Side-chain preferences of a minibinder against an agglutinin cell wall attachment protein

A phenylalanine on a strand, directly preceded by a second phenylalanine and a methionine, marks the site considered here on the agglutinin cell wall attachment protein from Nocardioidaceae. All structures and outcomes below are computed: they express the predicted quality of an interface and have not been tested by experiment.

The target sequence is: MTVPPVVRQEQLIDEIALHLADEVEGDWSTLVFNHRNLSMFFTGRIDVHRPDGSFAYARPPETILALTDELRRVMYEPGRGAWFSARWTIASGEGEGEKNTTKVVFNYDDEPVWRWPAHPGLYALDLETFPRDEDRIPAWLRQKVNGARRTL

The starting minibinder, 69 residues long, is: MTAREKLLVAIKAAIAETKAKFPDGDMSDKERNLKRTYKNVSEAKTVSERKLKVLTSRVKEHRELVASQ

Predicted structure:
Amino acid sequence: MTVPPVVRQEQLIDEIALHLADEVEGDWSTLVFNHRNLSMFFTGRIDVHRPDGSFAYARPPETILALTDELRRVMYEPGRGAWFSARWTIASGEGEGEKNTTKVVFNYDDEPVWRWPAHPGLYALDLETFPRDEDRIPAWLRQKVNGARRTL
Amino acid sequence: MTAREKLLVAIKAAIAETKAKFPDGDMSDKERNLKRTYKNVSEAKTVSERKLKVLTSRVKEHRELVASQ
């Protein structure tokens, strides 16, 4: 038996947050996970803010990447499409036994800010997998897709 | 060899070249993206001509970047 998509979405969001909290080395006050994805292509980074004010970067572990791939599939809505980027912000609980707080934001409509440029053809491939209504394709995305088709 | 088989060989070569050039994982997201691409292509029942062209181009660009470092 499978769970409804909206329940699976919530499970995946929470599971990703748990892995971020468990797998980052050392103490932290805030974790910010920025993830960008088109089909099989991603760039992602965990910003680690330590209680002493120091700062570090961490790589997302493989377990998180598989979960984000599933989350993107589960959140896909015909007509609207799939998000291109997401940010988890996790604040450590203050004091023993206090739970962490988690906020997540998904970006469906703005051009993602990649750590290095995505190949333009990947946008076309992604829209084949996760189609959108014509009025949900922003101009910047249409330009990427049209340019890739003319070049290739 | 088919275009799909050539692509898979090129991806494996790209992964090896990346690991040899950046053994400390400086390009780890790029390497992981190649591994994800390999899995996607090798496990797919069919791969469209457009997908083959896009991915071949991307792998070529990656290999050129690595060679230029």

The binder's second helix lies across target residues M40, F41 and F42, within reach of the charged E62, D69 and R115. Its third helix meets the target's H119, G121, L122 and L125. Each trial alters the working design, meaning the best variant so far. Mutated residues belong to the binder, and their contact partners to the target.

Trial 1 combines K30F and R36Y. K30 rests on W116, while R36 touches M40 and F42, hydrogen-bonds to the M40 backbone and forms a salt bridge with D69. The variant shows a predicted loss in affinity. F30 still meets W116. Y36 lies against F42 and target L65 and A66 and hydrogen-bonds to D69, but lacks the salt bridge and backbone bond, a plausible source of the loss.

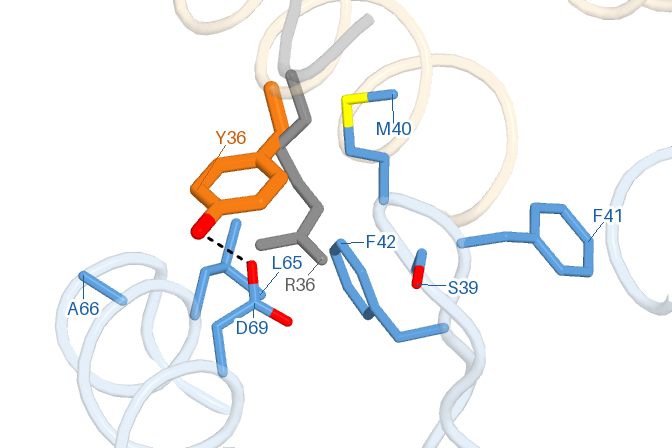
R36Y near M40, F42, L65 and D69, with the old side chain gray, the new one orange and target residues blue. Here and below, any dashes link polar atoms that lie close in one sampled model; the text counts only contacts that most of the models share.

Trial 2 pairs R36E with R58K, replacing the partner of D69 and an arginine that touches H119 and L122. The pair is predicted to be unfavorable for binding. K58 keeps its neighbors and adds F41, whereas E36 touches only target L65. Placing a negative charge near D69 is the likelier cause.

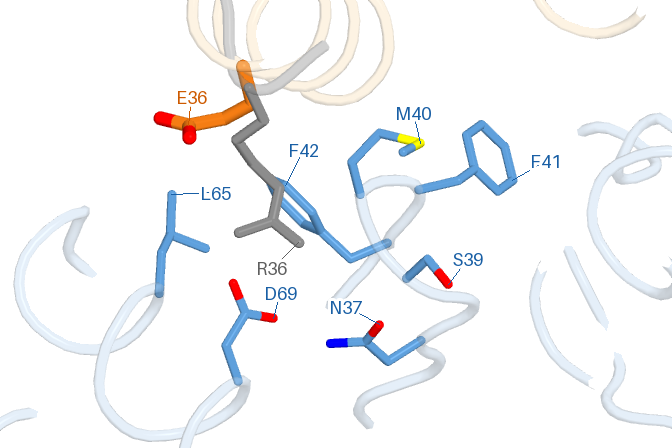
R36E beside target residues M40, L65 and D69.

Trial 3 makes R32V, removing an arginine that leans on F42, hydrogen-bonds to the P60 backbone and pairs with E62. Binding is expected to hold, and the working design stays unchanged. V32 sits against F42 and E62, which suggests that nonpolar contact can make up for the polar bonds here.

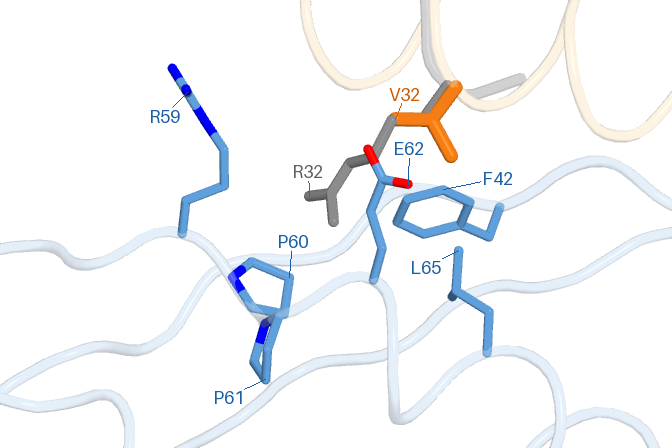
R32V beside target residues F42, P60 and E62.

Trial 4 introduces D29F and K51Y. D29 touches F42 and W116, hydrogen-bonds to the G44 backbone and pairs with R115, while K51 rests on L125. Against the working design, predicted binding is far inferior. The model cannot place this variant reliably, so no contacts are available to explain the result.

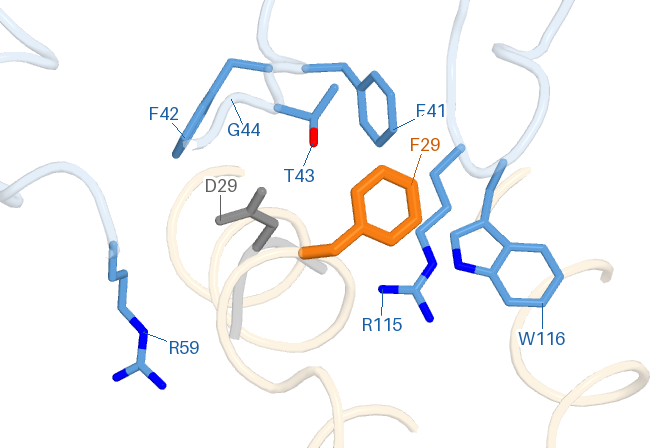
D29F with target residues F42, G44, R115 and W116.

Trial 5 combines D29S, at the same aspartate, with N33S. N33 touches F41 and F42 and hydrogen-bonds to the F42 backbone. Computed affinity shows essentially no change, and neither mutation is kept. S33 reproduces the asparagine's contacts, while S29 touches F42 and T43 without the aspartate's polar bonds. Binder D26 now pairs with R115, perhaps in compensation.

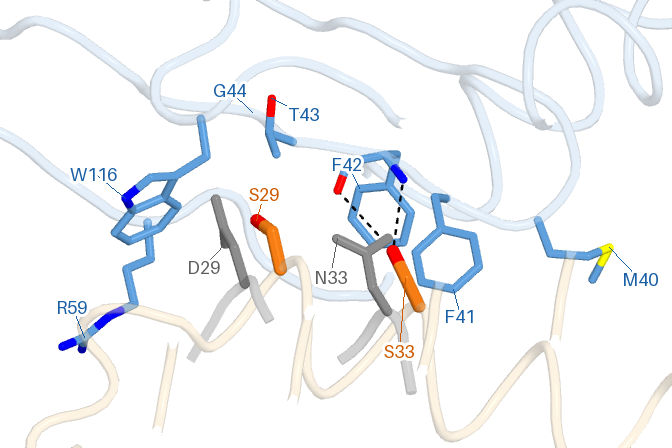
D29S and N33S beside target residues F41, F42, T43 and G44.

Trial 6 makes R32G, deleting the side chain that spans F42, P60 and E62. The mutation is predicted to be strongly unfavorable for binding. G32 only grazes F42, and binder R36 loses its bond to M40. Since valine is tolerated, the likely costs are lost packing and glycine's tendency to loosen a helix.

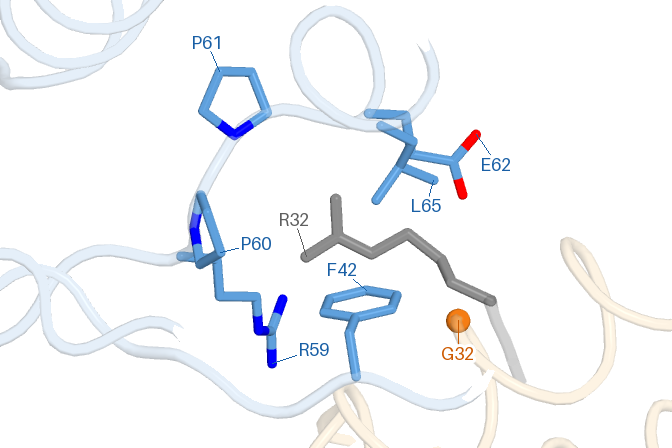
R32G beside target residues F42, P60 and E62.

Trial 7 joins K30E to V54I. K30 contacts W116, and V54 lies against G121 and L125. The model expects binding to rise, and both mutations enter the working design. I54 extends to L152 while keeping valine's contacts, and E30 only brushes the target. Binder D26 gains a backbone hydrogen bond to R115, and binder M27 reaches W116. Fuller hydrophobic packing may explain the gain, though neither mutation is tested alone.

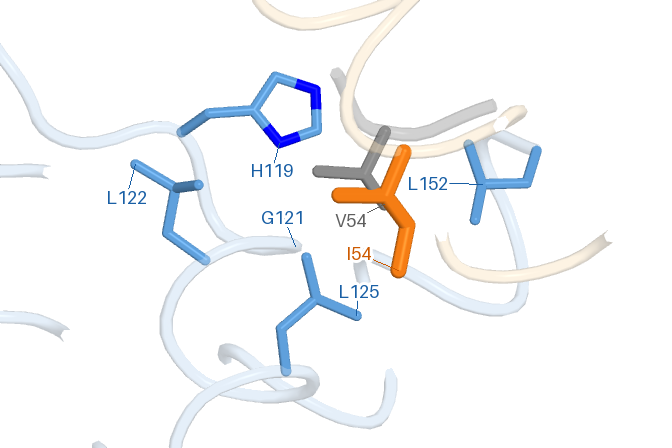
V54I beside target residues G121, L125 and L152.

Trial 8 introduces E30M and S57A, replacing the loosely engaged glutamate and a serine hydrogen-bonded to H119. Modelled binding is inferior to that of the working design. M30 settles on W116, but A57 scarcely reaches H119. The missing hydroxyl may cost more than the methionine supplies.

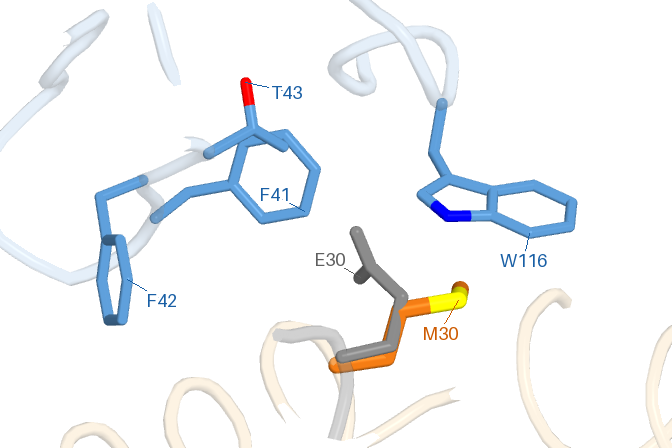
E30M beside target residues F41, T43 and W116.

Trial 9 makes M27L in a binder loop, where methionine rests on W116. Predicted affinity shows no real change, so methionine stays. L27 has only glancing contact with R115 and W116, implying that close packing here contributes little.

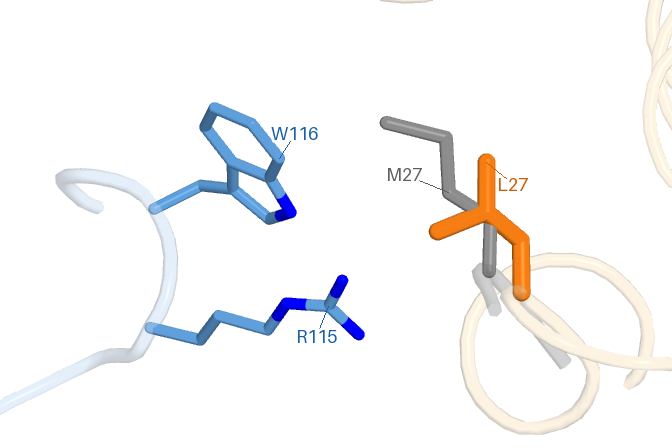
M27L beside target residues R115 and W116.

Trial 10 makes N33Y at the asparagine bonded to the F42 backbone. The mutation is computed to be unfavorable for binding. Y33 lies on M40 and F41 without that bond, and binder D29 and R32 both lose contact with F42. The ring may be too large to let the helix sit closely against the strand.

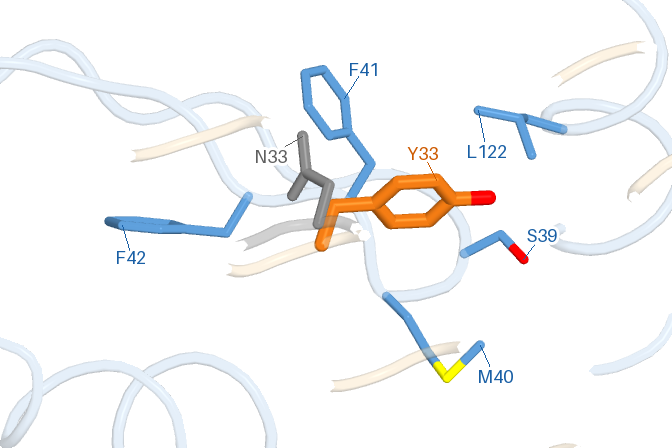
N33Y beside target residues M40, F41 and F42.

Trial 11 combines R58Y and L65M. R58 touches F41, H119 and L122, and binder L65 touches W116. Binding is expected to hold, and the pair is not carried forward. Y58 retains F41 and H119, and M65 retains W116, so the replacements appear to do much the same work.

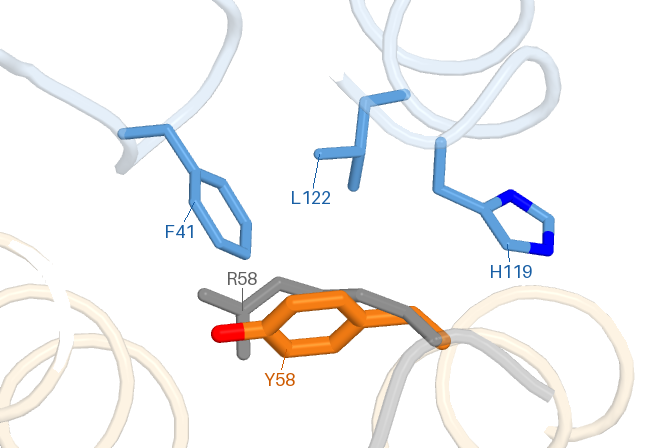
R58Y beside target residues F41, H119 and L122.

Trial 12 introduces S28I and R50F. S28 hydrogen-bonds to R59, and R50 forms a salt bridge with E128. Predicted binding is superior, and the variant becomes the working design. I28 hardly meets R59, whereas F50 nestles against A124, L125, R149 and L152. The ring probably suits this largely nonpolar patch and removes a positive charge from beside R149, although its share of the gain is not isolated.

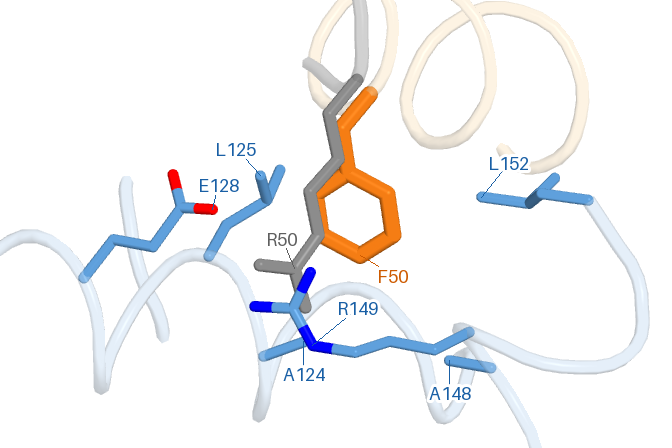
R50F beside target residues A124, L125, E128, R149 and L152.

Trial 13 pairs N33W with R36Q, changing the residues that bond to the F42 backbone and D69, respectively. The result is a loss in computed affinity. W33 touches M40 and F41 and hydrogen-bonds to the S39 backbone, while Q36 merely rests on M40. Both original bonds disappear, as does that between binder D29 and G44, and any of these losses could contribute.

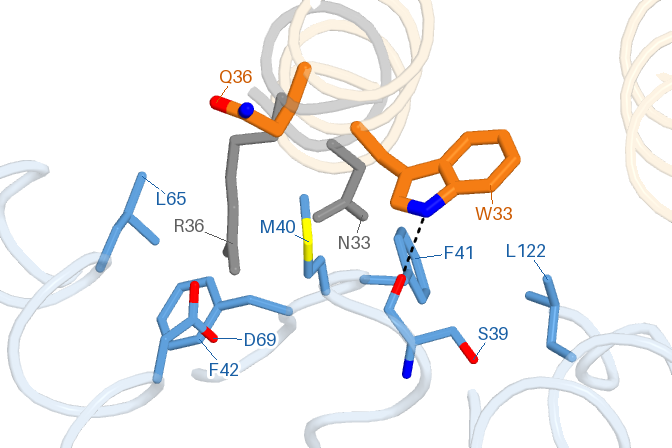
N33W and R36Q beside target residues S39, M40, F42 and D69.

Trial 14 combines N33W with R58S, replacing the same asparagine and the arginine that now lies on F41 and H119. The pair is predicted to be neutral for binding and is not kept. W33 meets M40 and F41, S58 touches H119, and binder E61 also reaches H119. A large residue at position 33 thus seems tolerable in some settings, for reasons the contacts leave unclear.

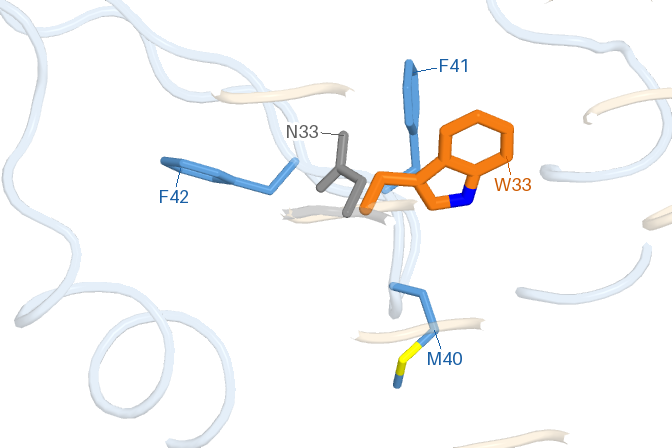
N33W beside target residues M40, F41 and F42.

Trial 15 introduces R32N and S57Y. R32 lies along target F42, E62 and L65 and bonds to the P60 backbone, while S57 bonds to H119. The model expects binding to fall sharply. N32 keeps only F42, and Y57 touches H119 without a hydrogen bond. Reduced packing, asparagine's modest helix propensity and the lost serine bond may all play a part.

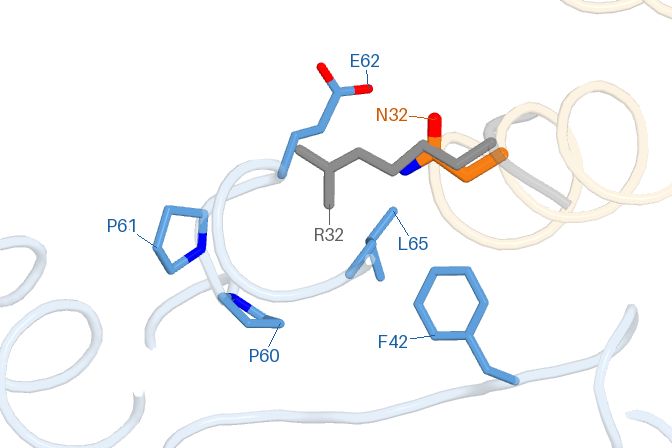
R32N beside target residues F42, P60, E62 and L65.

Trial 16 makes N33S alone, where asparagine touches F41 and F42 and bonds to the latter's backbone. Set against the working design, the variant is superior in predicted binding and is kept. S33 preserves those contacts, binder E30 and L34 now press on F41, and binder R36 gains a hydrogen bond to N37. The shorter side chain presumably lets the helix settle closer. In trial 5, D29S or the different background may have masked this benefit.

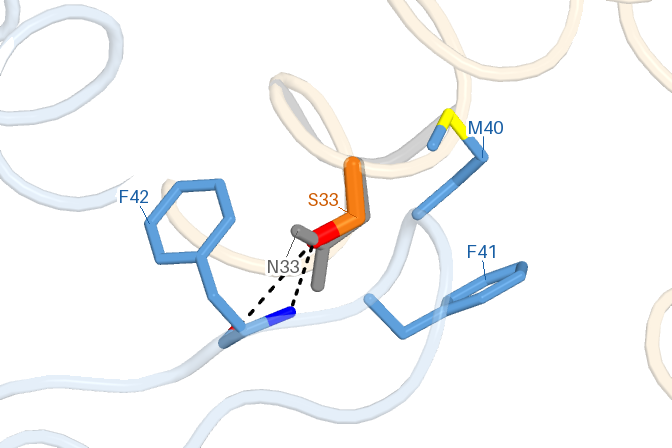
N33S beside target residues M40, F41 and F42.

The best design of the series carries S28I, K30E, N33S, R50F and V54I. Its interface is confidently modelled, and its predicted binding ranks far above that of the start.

Its sequence is: MTAREKLLVAIKAAIAETKAKFPDGDMIDEERSLKRTYKNVSEAKTVSEFKLKILTSRVKEHRELVASQ

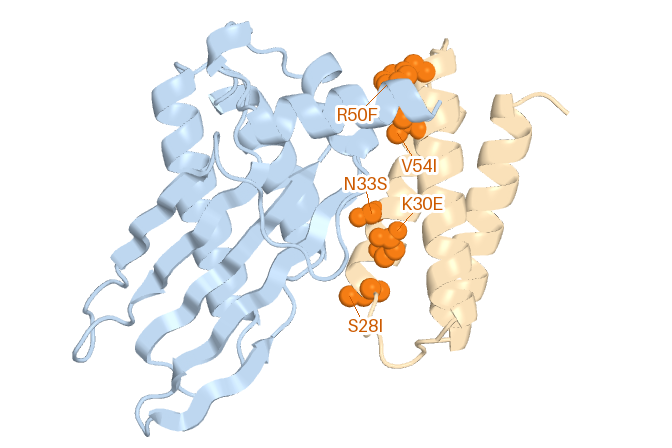
The final complex, with the target pale blue, the binder pale orange and side chains that differ from the start as orange spheres.

The predictions favor a binder whose second helix fits closely over target M40, F41 and F42. Binder position 33 does best with a small side chain that hydrogen-bonds to the F42 backbone, and aromatic residues there bring no gain. Position 32 needs packing against F42 and E62, which arginine or valine supplies. Position 36 favors arginine facing D69, as every replacement ranks lower, though each comes with a second mutation.

On the third helix, the favored design offers phenylalanine at 50 and isoleucine at 54 to the patch around target L125 and L152, with serine at 57 bonded to H119. Binder positions 27, 58 and 65 appear more permissive. The predictions argue against glycine at 32 and tyrosine at 33, and against the combinations of D29F with K51Y and R32N with S57Y.